# Fitting a minibinder to a charged helix-turn-helix surface

This site on an alphaproteobacterial helix-turn-helix domain-containing protein mixes arginines, lysines and glutamates with a few exposed nonpolar side chains. A binder has to cover the greasy patches while compensating every polar group it takes away from water, across helices, strands and a C-terminal tail.

The target sequence: MSTYLTQREAAEALRLSERTLERHRLTGTGPRFVKAGRRVLYRPADIEAWAEANTYASTSESKEVANG

The starting 92-residue minibinder: GAEILSIERVHVRNARGQEFDAWKAHVRVTDASGRVRFVDAYYPLESDPEPLDPNREQVFFVPKSELSEADARSVARALRRQNPRMRLFTYN

Predicted starting complex, target first:
Amino acid sequence: MSTYLTQREAAEALRLSERTLERHRLTGTGPRFVKAGRRVLYRPADIEAWAEANTYASTSESKEVANG
Amino acid sequence: GAEILSIERVHVRNARGQEFDAWKAHVRVTDASGRVRFVDAYYPLESDPEPLDPNREQVFFVPKSELSEADARSVARALRRQNPRMRLFTYN
Repeated sequence: MSTYLTQREAAEALRLSERTLERHRLTGTGPRFVKAGRRVLYRPADIEAWAEANTYASTSESKEVANG
Repeated sequence: GAEILSIERVHVRNARGQEFDAWKAHVRVTDASGRVRFVDAYYPLESDPEPLDPNREQVFFVPKSELSEADARSVARALRRQNPRMRLFTYN
């Protein structure tokens, strides 16, 4: 039961920002995740599998748009 | 310039078929030549209930290919007029 990770915990484990995980959810390019009712959670095994498949940092980036 | 037409909670299905909730900002963009386009920017949610809270950072994403740099700046300004903690990020 307590083996599931929140978005914050998953980001920490992967050494990514939460913004990066959010972008990955939108684009379908990140770890698999589950919906536990209303919450997004990550299984450690899915985090590990994704990390192994992406053995170096993705060149896919997001960046903030400055107010002009 | 840019005008936020609506911000609505939506259920989203990504390219891998995974579903999650997000806030969708539907934006009208008028470029320097006067041409009008409509784009959607998404703020993916981690949990519900998560109303748009003016005290929380709210990052909306749009593909870099959807907007010129000038238009992206206009959209970012429009979001911040809605709520000073709303930010626009682009991605490849």

All structures and outcomes here are computed, and no affinity has been measured. Each candidate is made from the parent sequence, meaning the best design so far. Residues belong to the binder unless identified as the target's.

## Candidate 1

Mutating proline 44 to threonine, arginine 77 to histidine and tyrosine 91 to tryptophan is predicted to destabilize the complex. In the parent, Tyr91 on strand 5 nestles among target Arg23, Leu26, Thr27 and Ser62, Pro44 meets target Glu22, and Arg77 grazes the tail. An indole may fit poorly at 91, but the candidate cannot be placed reliably, so the cause stays open. The starting sequence remains the parent.

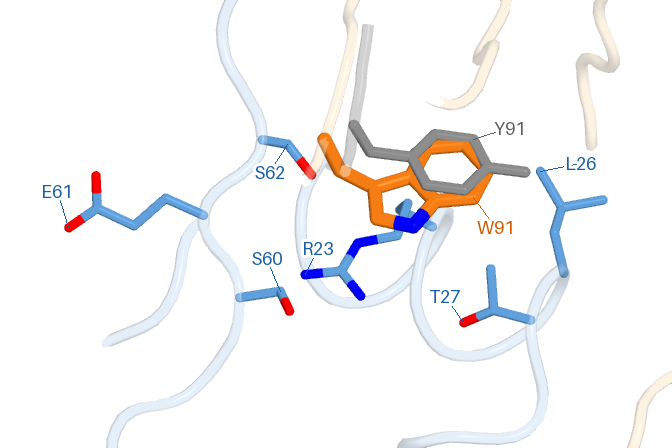
Tyrosine 91 (gray) to tryptophan (orange), with target Arg23, Leu26, Thr27 and Ser62 in blue. Here and below, any dashes link polar atoms that lie close in one sampled model; some don't hold up in repeat predictions, and the text doesn't count them.

## Candidate 2

With phenylalanine 20 to tyrosine, aspartate 21 to valine, glutamate 46 to tyrosine and proline 49 to arginine, the modelled interaction gets much weaker. Phe20 ordinarily lies against target Arg25, Leu26 and Phe33, while loop residue Glu46 hydrogen-bonds to the backbone of target Gln7 and Val40. The other positions make little contact. No dependable binding mode emerges to single out a mutation, and all are dropped.

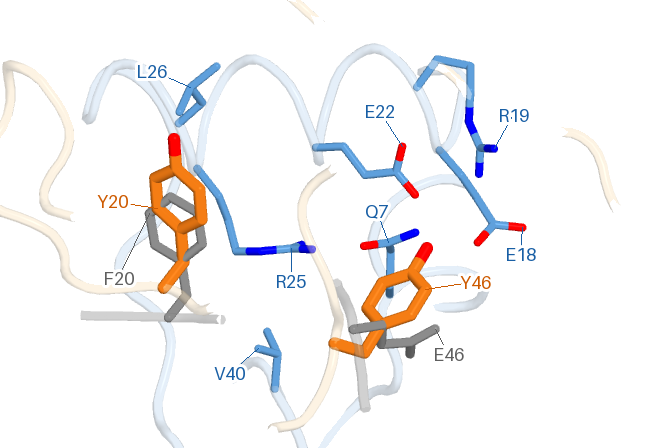
Glutamate 46 and phenylalanine 20, each to tyrosine, overlaid on the parent pose near target Gln7, Arg25, Leu26 and Val40.

## Candidate 3

Proline 49 to tyrosine is predicted to boost binding. The loop proline has no lasting contact, whereas tyrosine reaches target Arg38, plausibly because an aromatic face suits an arginine side chain. Neighbouring Asp48 switches its salt bridge from target Arg38 to target Lys35. Tyr49 enters the parent sequence.

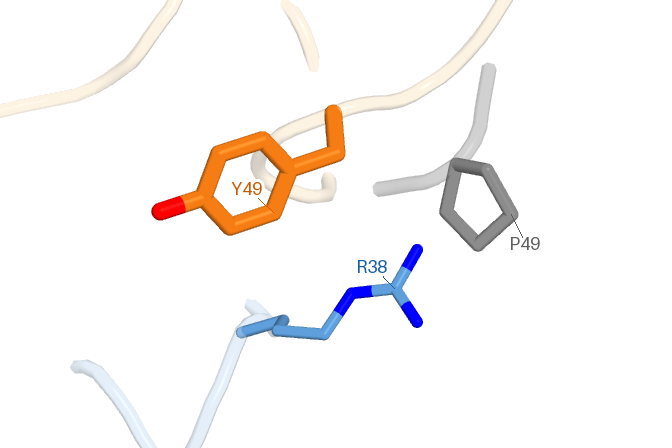
Proline 49 to tyrosine beside target Arg38, with the old binder overlaid on the new pose.

## Candidate 4

Together, phenylalanine 20 to histidine, glutamate 46 to glycine, arginine 56 to lysine and phenylalanine 89 to tyrosine are predicted to diminish binding sharply. Histidine offers target Leu26 a smaller, more polar ring, and glycine has no side chain to bond with target Gln7. Phe89 sits between target Arg19 and the tail, while Arg56 is unengaged. The new geometry is too uncertain to apportion blame, and the parent stays.

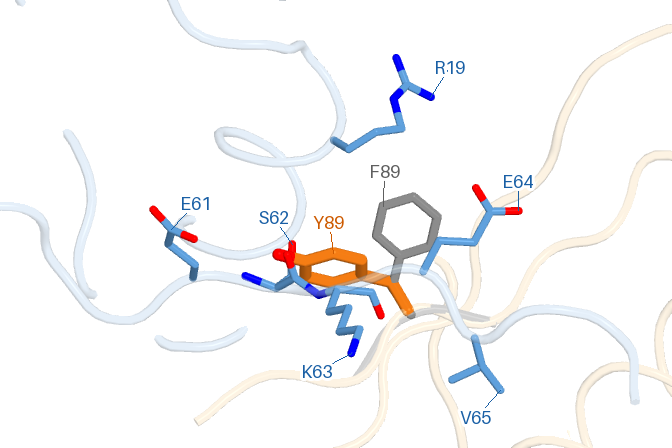
Phenylalanine 89 to tyrosine, overlaid on the parent pose near target Arg19, Ser62, Lys63 and Glu64.

## Candidate 5

Changing glutamate 46 to phenylalanine, alanine 72 to leucine and phenylalanine 89 to isoleucine greatly weakens the modelled interaction. A phenyl ring cannot reproduce the hydrogen bond to target Gln7, leucine may crowd target Val65, and isoleucine removes a flat surface beside target Arg19. These are inferences from the parent, since this discarded candidate has no well-defined placement.

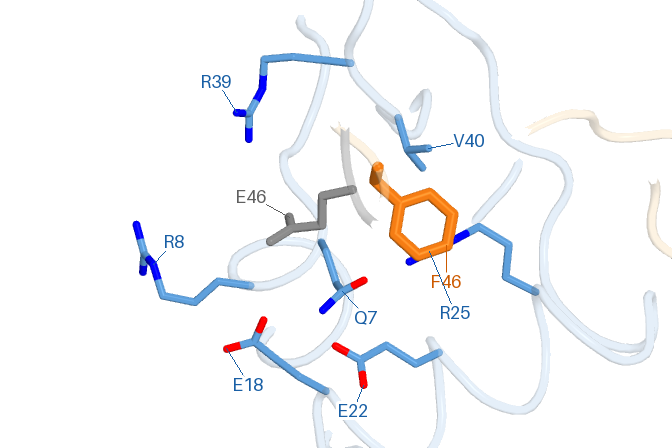
Glutamate 46 to phenylalanine, overlaid on the parent pose near target Gln7, Glu18 and Val40.

## Candidate 6

Glutamine 18 to isoleucine, glutamate 57 to tryptophan and valine 59 to tryptophan are predicted to destabilize the complex severely. In the parent, Gln18 touches target Phe33, Val59 touches target Arg19, and Glu57 has no regular partner. The indoles may be too bulky beside the target helix, though no trustworthy structure confirms it. Nothing is kept.

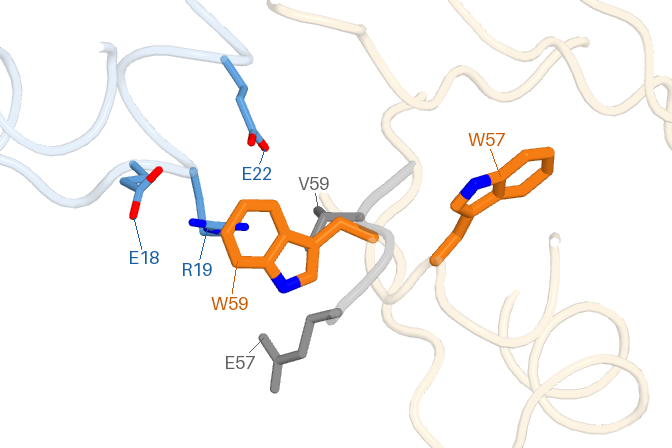
Valine 59 and glutamate 57, each to tryptophan, overlaid on the parent pose near target Glu18, Arg19 and Glu22.

## Candidate 7

Phenylalanine 20 to valine, alone, makes the modelled interaction far weaker. The ring extends from strand 2 to cover target Arg25 and Leu26, and a short, branched valine probably cannot fill that space. This mutation is enough to leave the binder without a reliable orientation, so Phe20 stays.

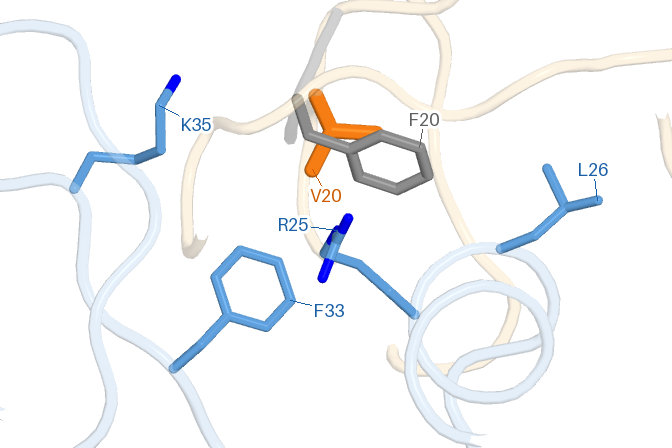
Phenylalanine 20 to valine, overlaid on the parent pose near target Arg25, Leu26 and Phe33.

## Candidate 8

Arginine 16 to asparagine, arginine 73 to lysine, arginine 85 to glycine and threonine 90 to valine are predicted to stabilize the complex. Val90 preserves the backbone pairing with target Lys63 and offers target Val65 a methyl in place of a hydroxyl, plausibly a better match. Position 73 moves its contact from target Gly68 to that same valine. Asn16 gives up hydrogen bonds to target Gly28 and Gly30, and position 85 remains unengaged.

Elsewhere, Gln18 gains contact with target Arg32 and a hydrogen bond to the backbone of target Phe33, and Glu57 pairs with target Arg19. The credit cannot be divided, and all four mutations carry forward.

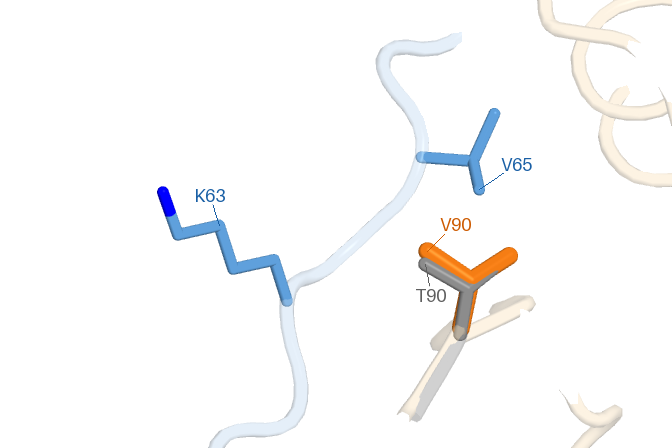
Threonine 90 to valine beside target Lys63 and Val65.

## Candidate 9

After glutamine 18 to aspartate, glutamate 46 to aspartate, arginine 80 to serine and valine 90 to proline, the modelled interaction gets weaker. The shorter aspartates lose their side-chain bonds to target Phe33 and Gln7, respectively, and Ser80 no longer reaches target Asn67. Proline, which lacks an amide hydrogen, loses the pairing with target Lys63. The binder also shifts, separating Tyr49 from target Arg38. The parent is retained.

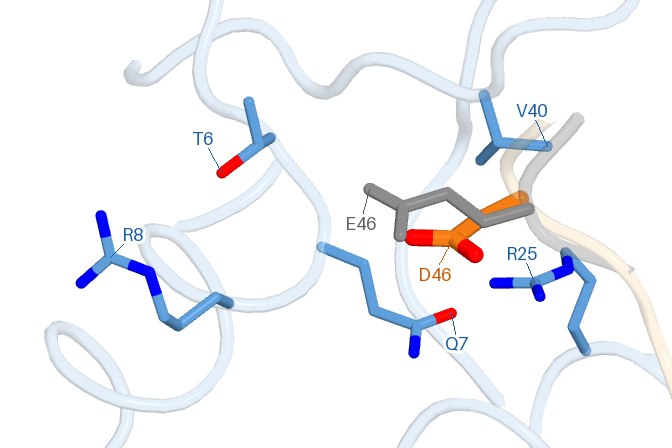
Glutamate 46 to aspartate beside target Gln7, Arg25 and Val40.

## Candidate 10

Combining tyrosine 43 to arginine, serine 47 to lysine and valine 59 to arginine is predicted to boost binding. Arg59 on strand 4 keeps valine's contact with target Arg19 and adds a salt bridge to target Glu22, which Arg43 only brushes. That pairing may outweigh both the loss of Glu57's bridge to target Arg19 and the like charge that Lys47 brings against target Arg39. All three join the parent sequence.

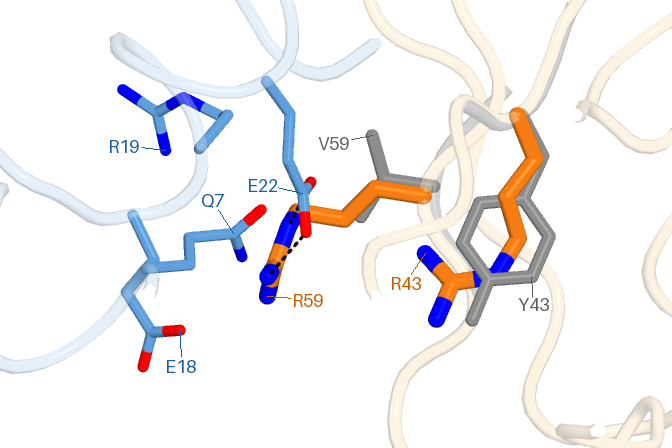
Valine 59 and tyrosine 43, each to arginine, beside target Glu18, Arg19 and Glu22.

## Candidate 11

Glutamine 18 to glutamate, arginine 59 to valine, phenylalanine 61 to tryptophan and phenylalanine 89 to methionine are predicted to diminish binding greatly. Glu18, lacking glutamine's donor group, loses the hydrogen bond to target Phe33, and Val59 forfeits the salt bridge. Trp61 keeps target Arg19 and Arg23 but loses target Glu22 and Leu26, while Met89 loses target Lys63. New polar contacts from Asn16 and Asp48 apparently cannot compensate, and the set is dropped.

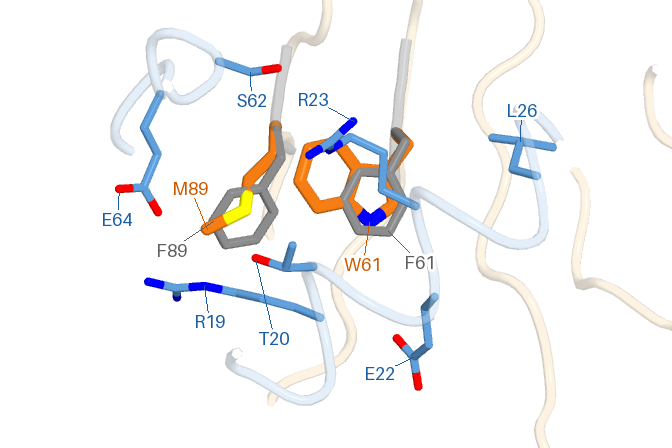
Phenylalanine 61 to tryptophan and phenylalanine 89 to methionine, with target Arg19, Glu22, Arg23, Leu26 and Glu64.

## Candidate 12

With proline 44 to arginine, arginine 77 to tyrosine and leucine 88 to isoleucine, the complex is predicted to be far less stable. Arginine might seem suited to target Glu22, but the space that proline occupies may favor a compact residue. Isoleucine could also disturb Leu88's backbone pairing with target Val65, whereas Arg77 is peripheral. No firm pose is available to test either idea, and the parent stands.

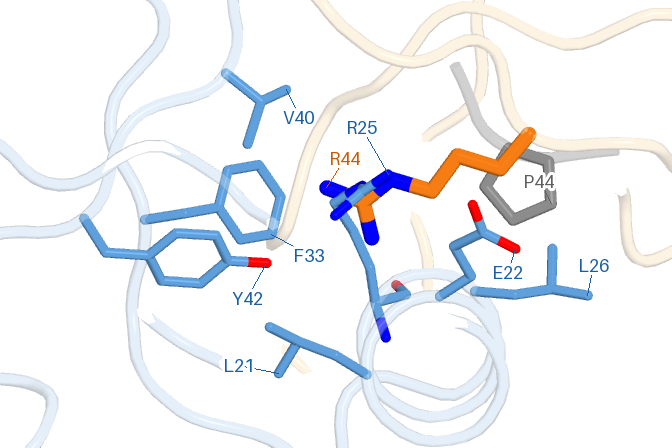
Proline 44 to arginine, overlaid on the parent pose near target Glu22, Arg25 and Leu26.

## Candidate 13

Asparagine 14 to leucine, glutamine 18 to lysine, arginine 43 to glutamine and arginine 77 to leucine leave the modelled interaction much weaker. The amides of Asn14 and Gln18 bond to the backbone of target Arg25 and Phe33, respectively, while both binder arginines only skim the surface. Losing the amides is a likely cause, although the geometry is unresolved. None of these mutations is retained.

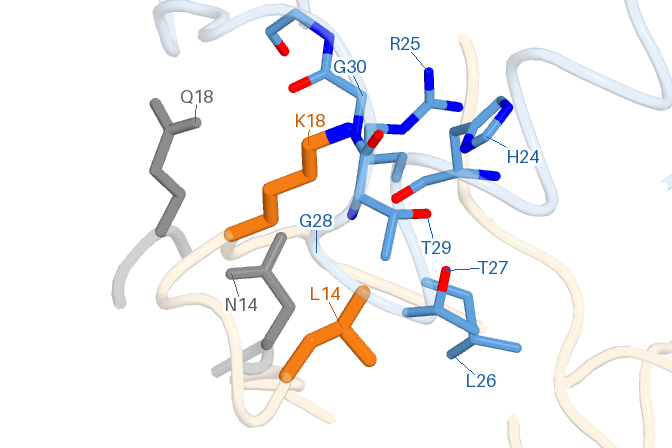
Asparagine 14 to leucine and glutamine 18 to lysine, overlaid on the parent pose near target Arg25, Gly28 and Pro31.

## Candidate 14

On its own, glutamate 46 to aspartate is predicted to diminish binding. The charge still lies near target Glu18 and the backbone still pairs with target Val40, but the hydrogen bond to the backbone of target Gln7 disappears. Reach therefore seems to matter, with aspartate one methylene too short. Glu46 stays.

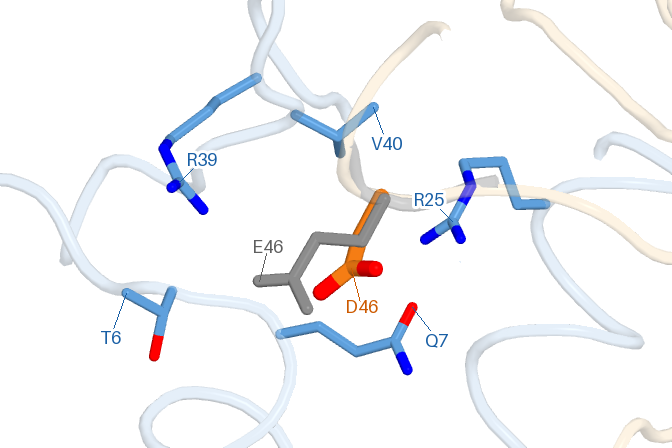
Glutamate 46 to aspartate beside target Gln7, Arg39 and Val40.

## Candidate 15

Mutating glutamate 46 to histidine, phenylalanine 61 to leucine and arginine 80 to alanine is predicted to destabilize the complex strongly. This removes the carboxylate serving target Gln7, the ring spanning target Arg19, Glu22, Arg23 and Leu26, and the side chain reaching target Asn67. Any could contribute, as no clear bound arrangement is found. The parent is unchanged.

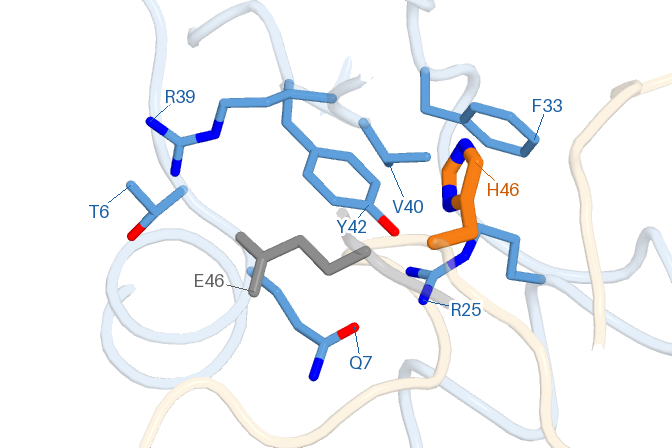
Glutamate 46 to histidine, overlaid on the parent pose near target Gln7, Arg39 and Val40.

## Candidate 16

Phenylalanine 20 to isoleucine, alanine 76 to isoleucine, arginine 77 to asparagine and phenylalanine 89 to methionine bring a large drop in predicted binding. The binder's position becomes uncertain. Losing the ring over target Arg25, Leu26 and Phe33 echoes candidate 7, though Ile76 might also crowd target Val65, and Met89 removes another aromatic surface. The set is discarded.

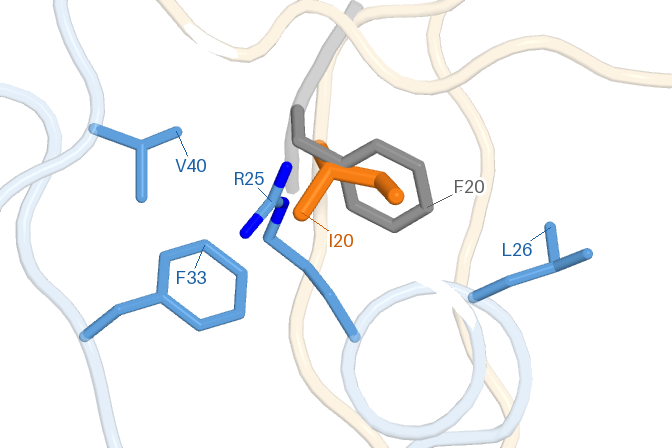
Phenylalanine 20 to isoleucine, overlaid on the parent pose near target Arg25, Leu26 and Phe33.

## Candidate 17

With arginine 9 to tyrosine, phenylalanine 38 to threonine, tyrosine 42 to glutamate and lysine 73 to arginine, the modelled interaction gets stronger. The contacts do not explain why. Positions 9 and 38 have no persistent partner, while 42 still touches target Leu26 and 73 still touches target Val65. This candidate becomes the parent sequence.

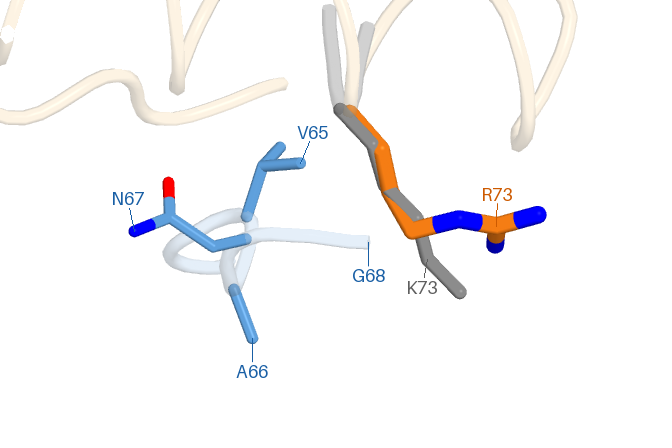
Lysine 73 to arginine beside target Val65, Ala66, Asn67 and Gly68.

## Candidate 18

Asparagine 16 to glutamine, phenylalanine 20 to tyrosine, lysine 47 to arginine and arginine 80 to phenylalanine leave predicted binding essentially unchanged. Tyr20 and Arg47 keep their predecessors' contacts. Gln16 adds hydrogen bonds to the backbone of target Gly28 and Gly30, while Phe80 gives up a salt bridge to target Glu64 and a hydrogen bond to target Asn67. Gains and losses may cancel, and the parent is kept.

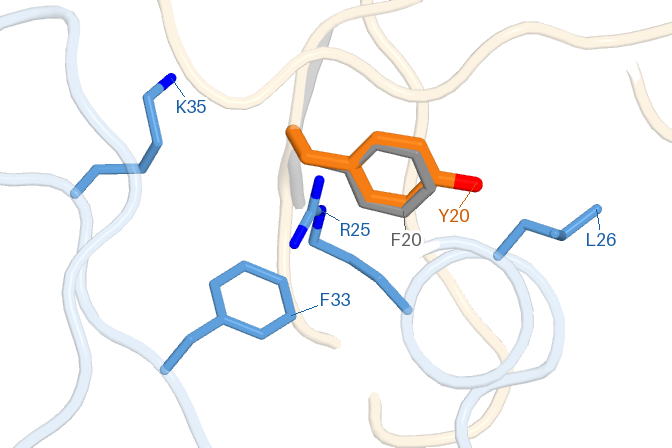
Phenylalanine 20 to tyrosine beside target Arg25, Leu26 and Phe33.

## What this target wants from a binder

The best design is candidate 17, which builds on candidates 3, 8 and 10 and is predicted to bind far better than the start, through a confidently modelled interface.

Its sequence: GAEILSIEYVHVRNANGQEFDAWKAHVRVTDASGRVRTVDAERPLEKDYEPLDPNREQRFFVPKSELSEADARSVARALRRQNPGMRLFVYN

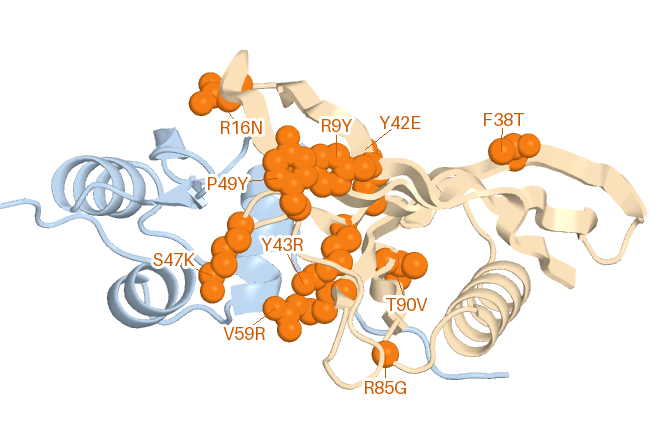
The final complex, with the target pale blue, the binder pale orange and side chains that differ from the start as orange spheres.

The predictions favor aromatic rings along the target helix from Arg19 to Thr27, supplied by binder Phe20, Phe61, Phe89 and Tyr91. The evidence is cleanest at position 20, where valine alone is very costly and tyrosine appears tolerable in at least one background.

Around these rings, they favor polar side chains that reach the target backbone: amides at 14 and 18, and glutamate rather than aspartate at 46. Tyr49 against target Arg38 is the one gain isolated by a single mutation. Salt bridges join Asp48 to target Lys35, Arg59 to target Glu22, and Arg80 and Arg87 to target Glu64. The tail is held by backbone pairing through Leu88 and Val90, with small Ala72 and Ala76 beside target Val65.

The predictions argue against replacing the ring at 20 with a branched aliphatic side chain or shortening Glu46. More tentatively, because these mutations come in groups, they disfavor replacing Pro44, Phe61 or Phe89, enlarging the alanines that face the tail, and putting proline into the pairing strand.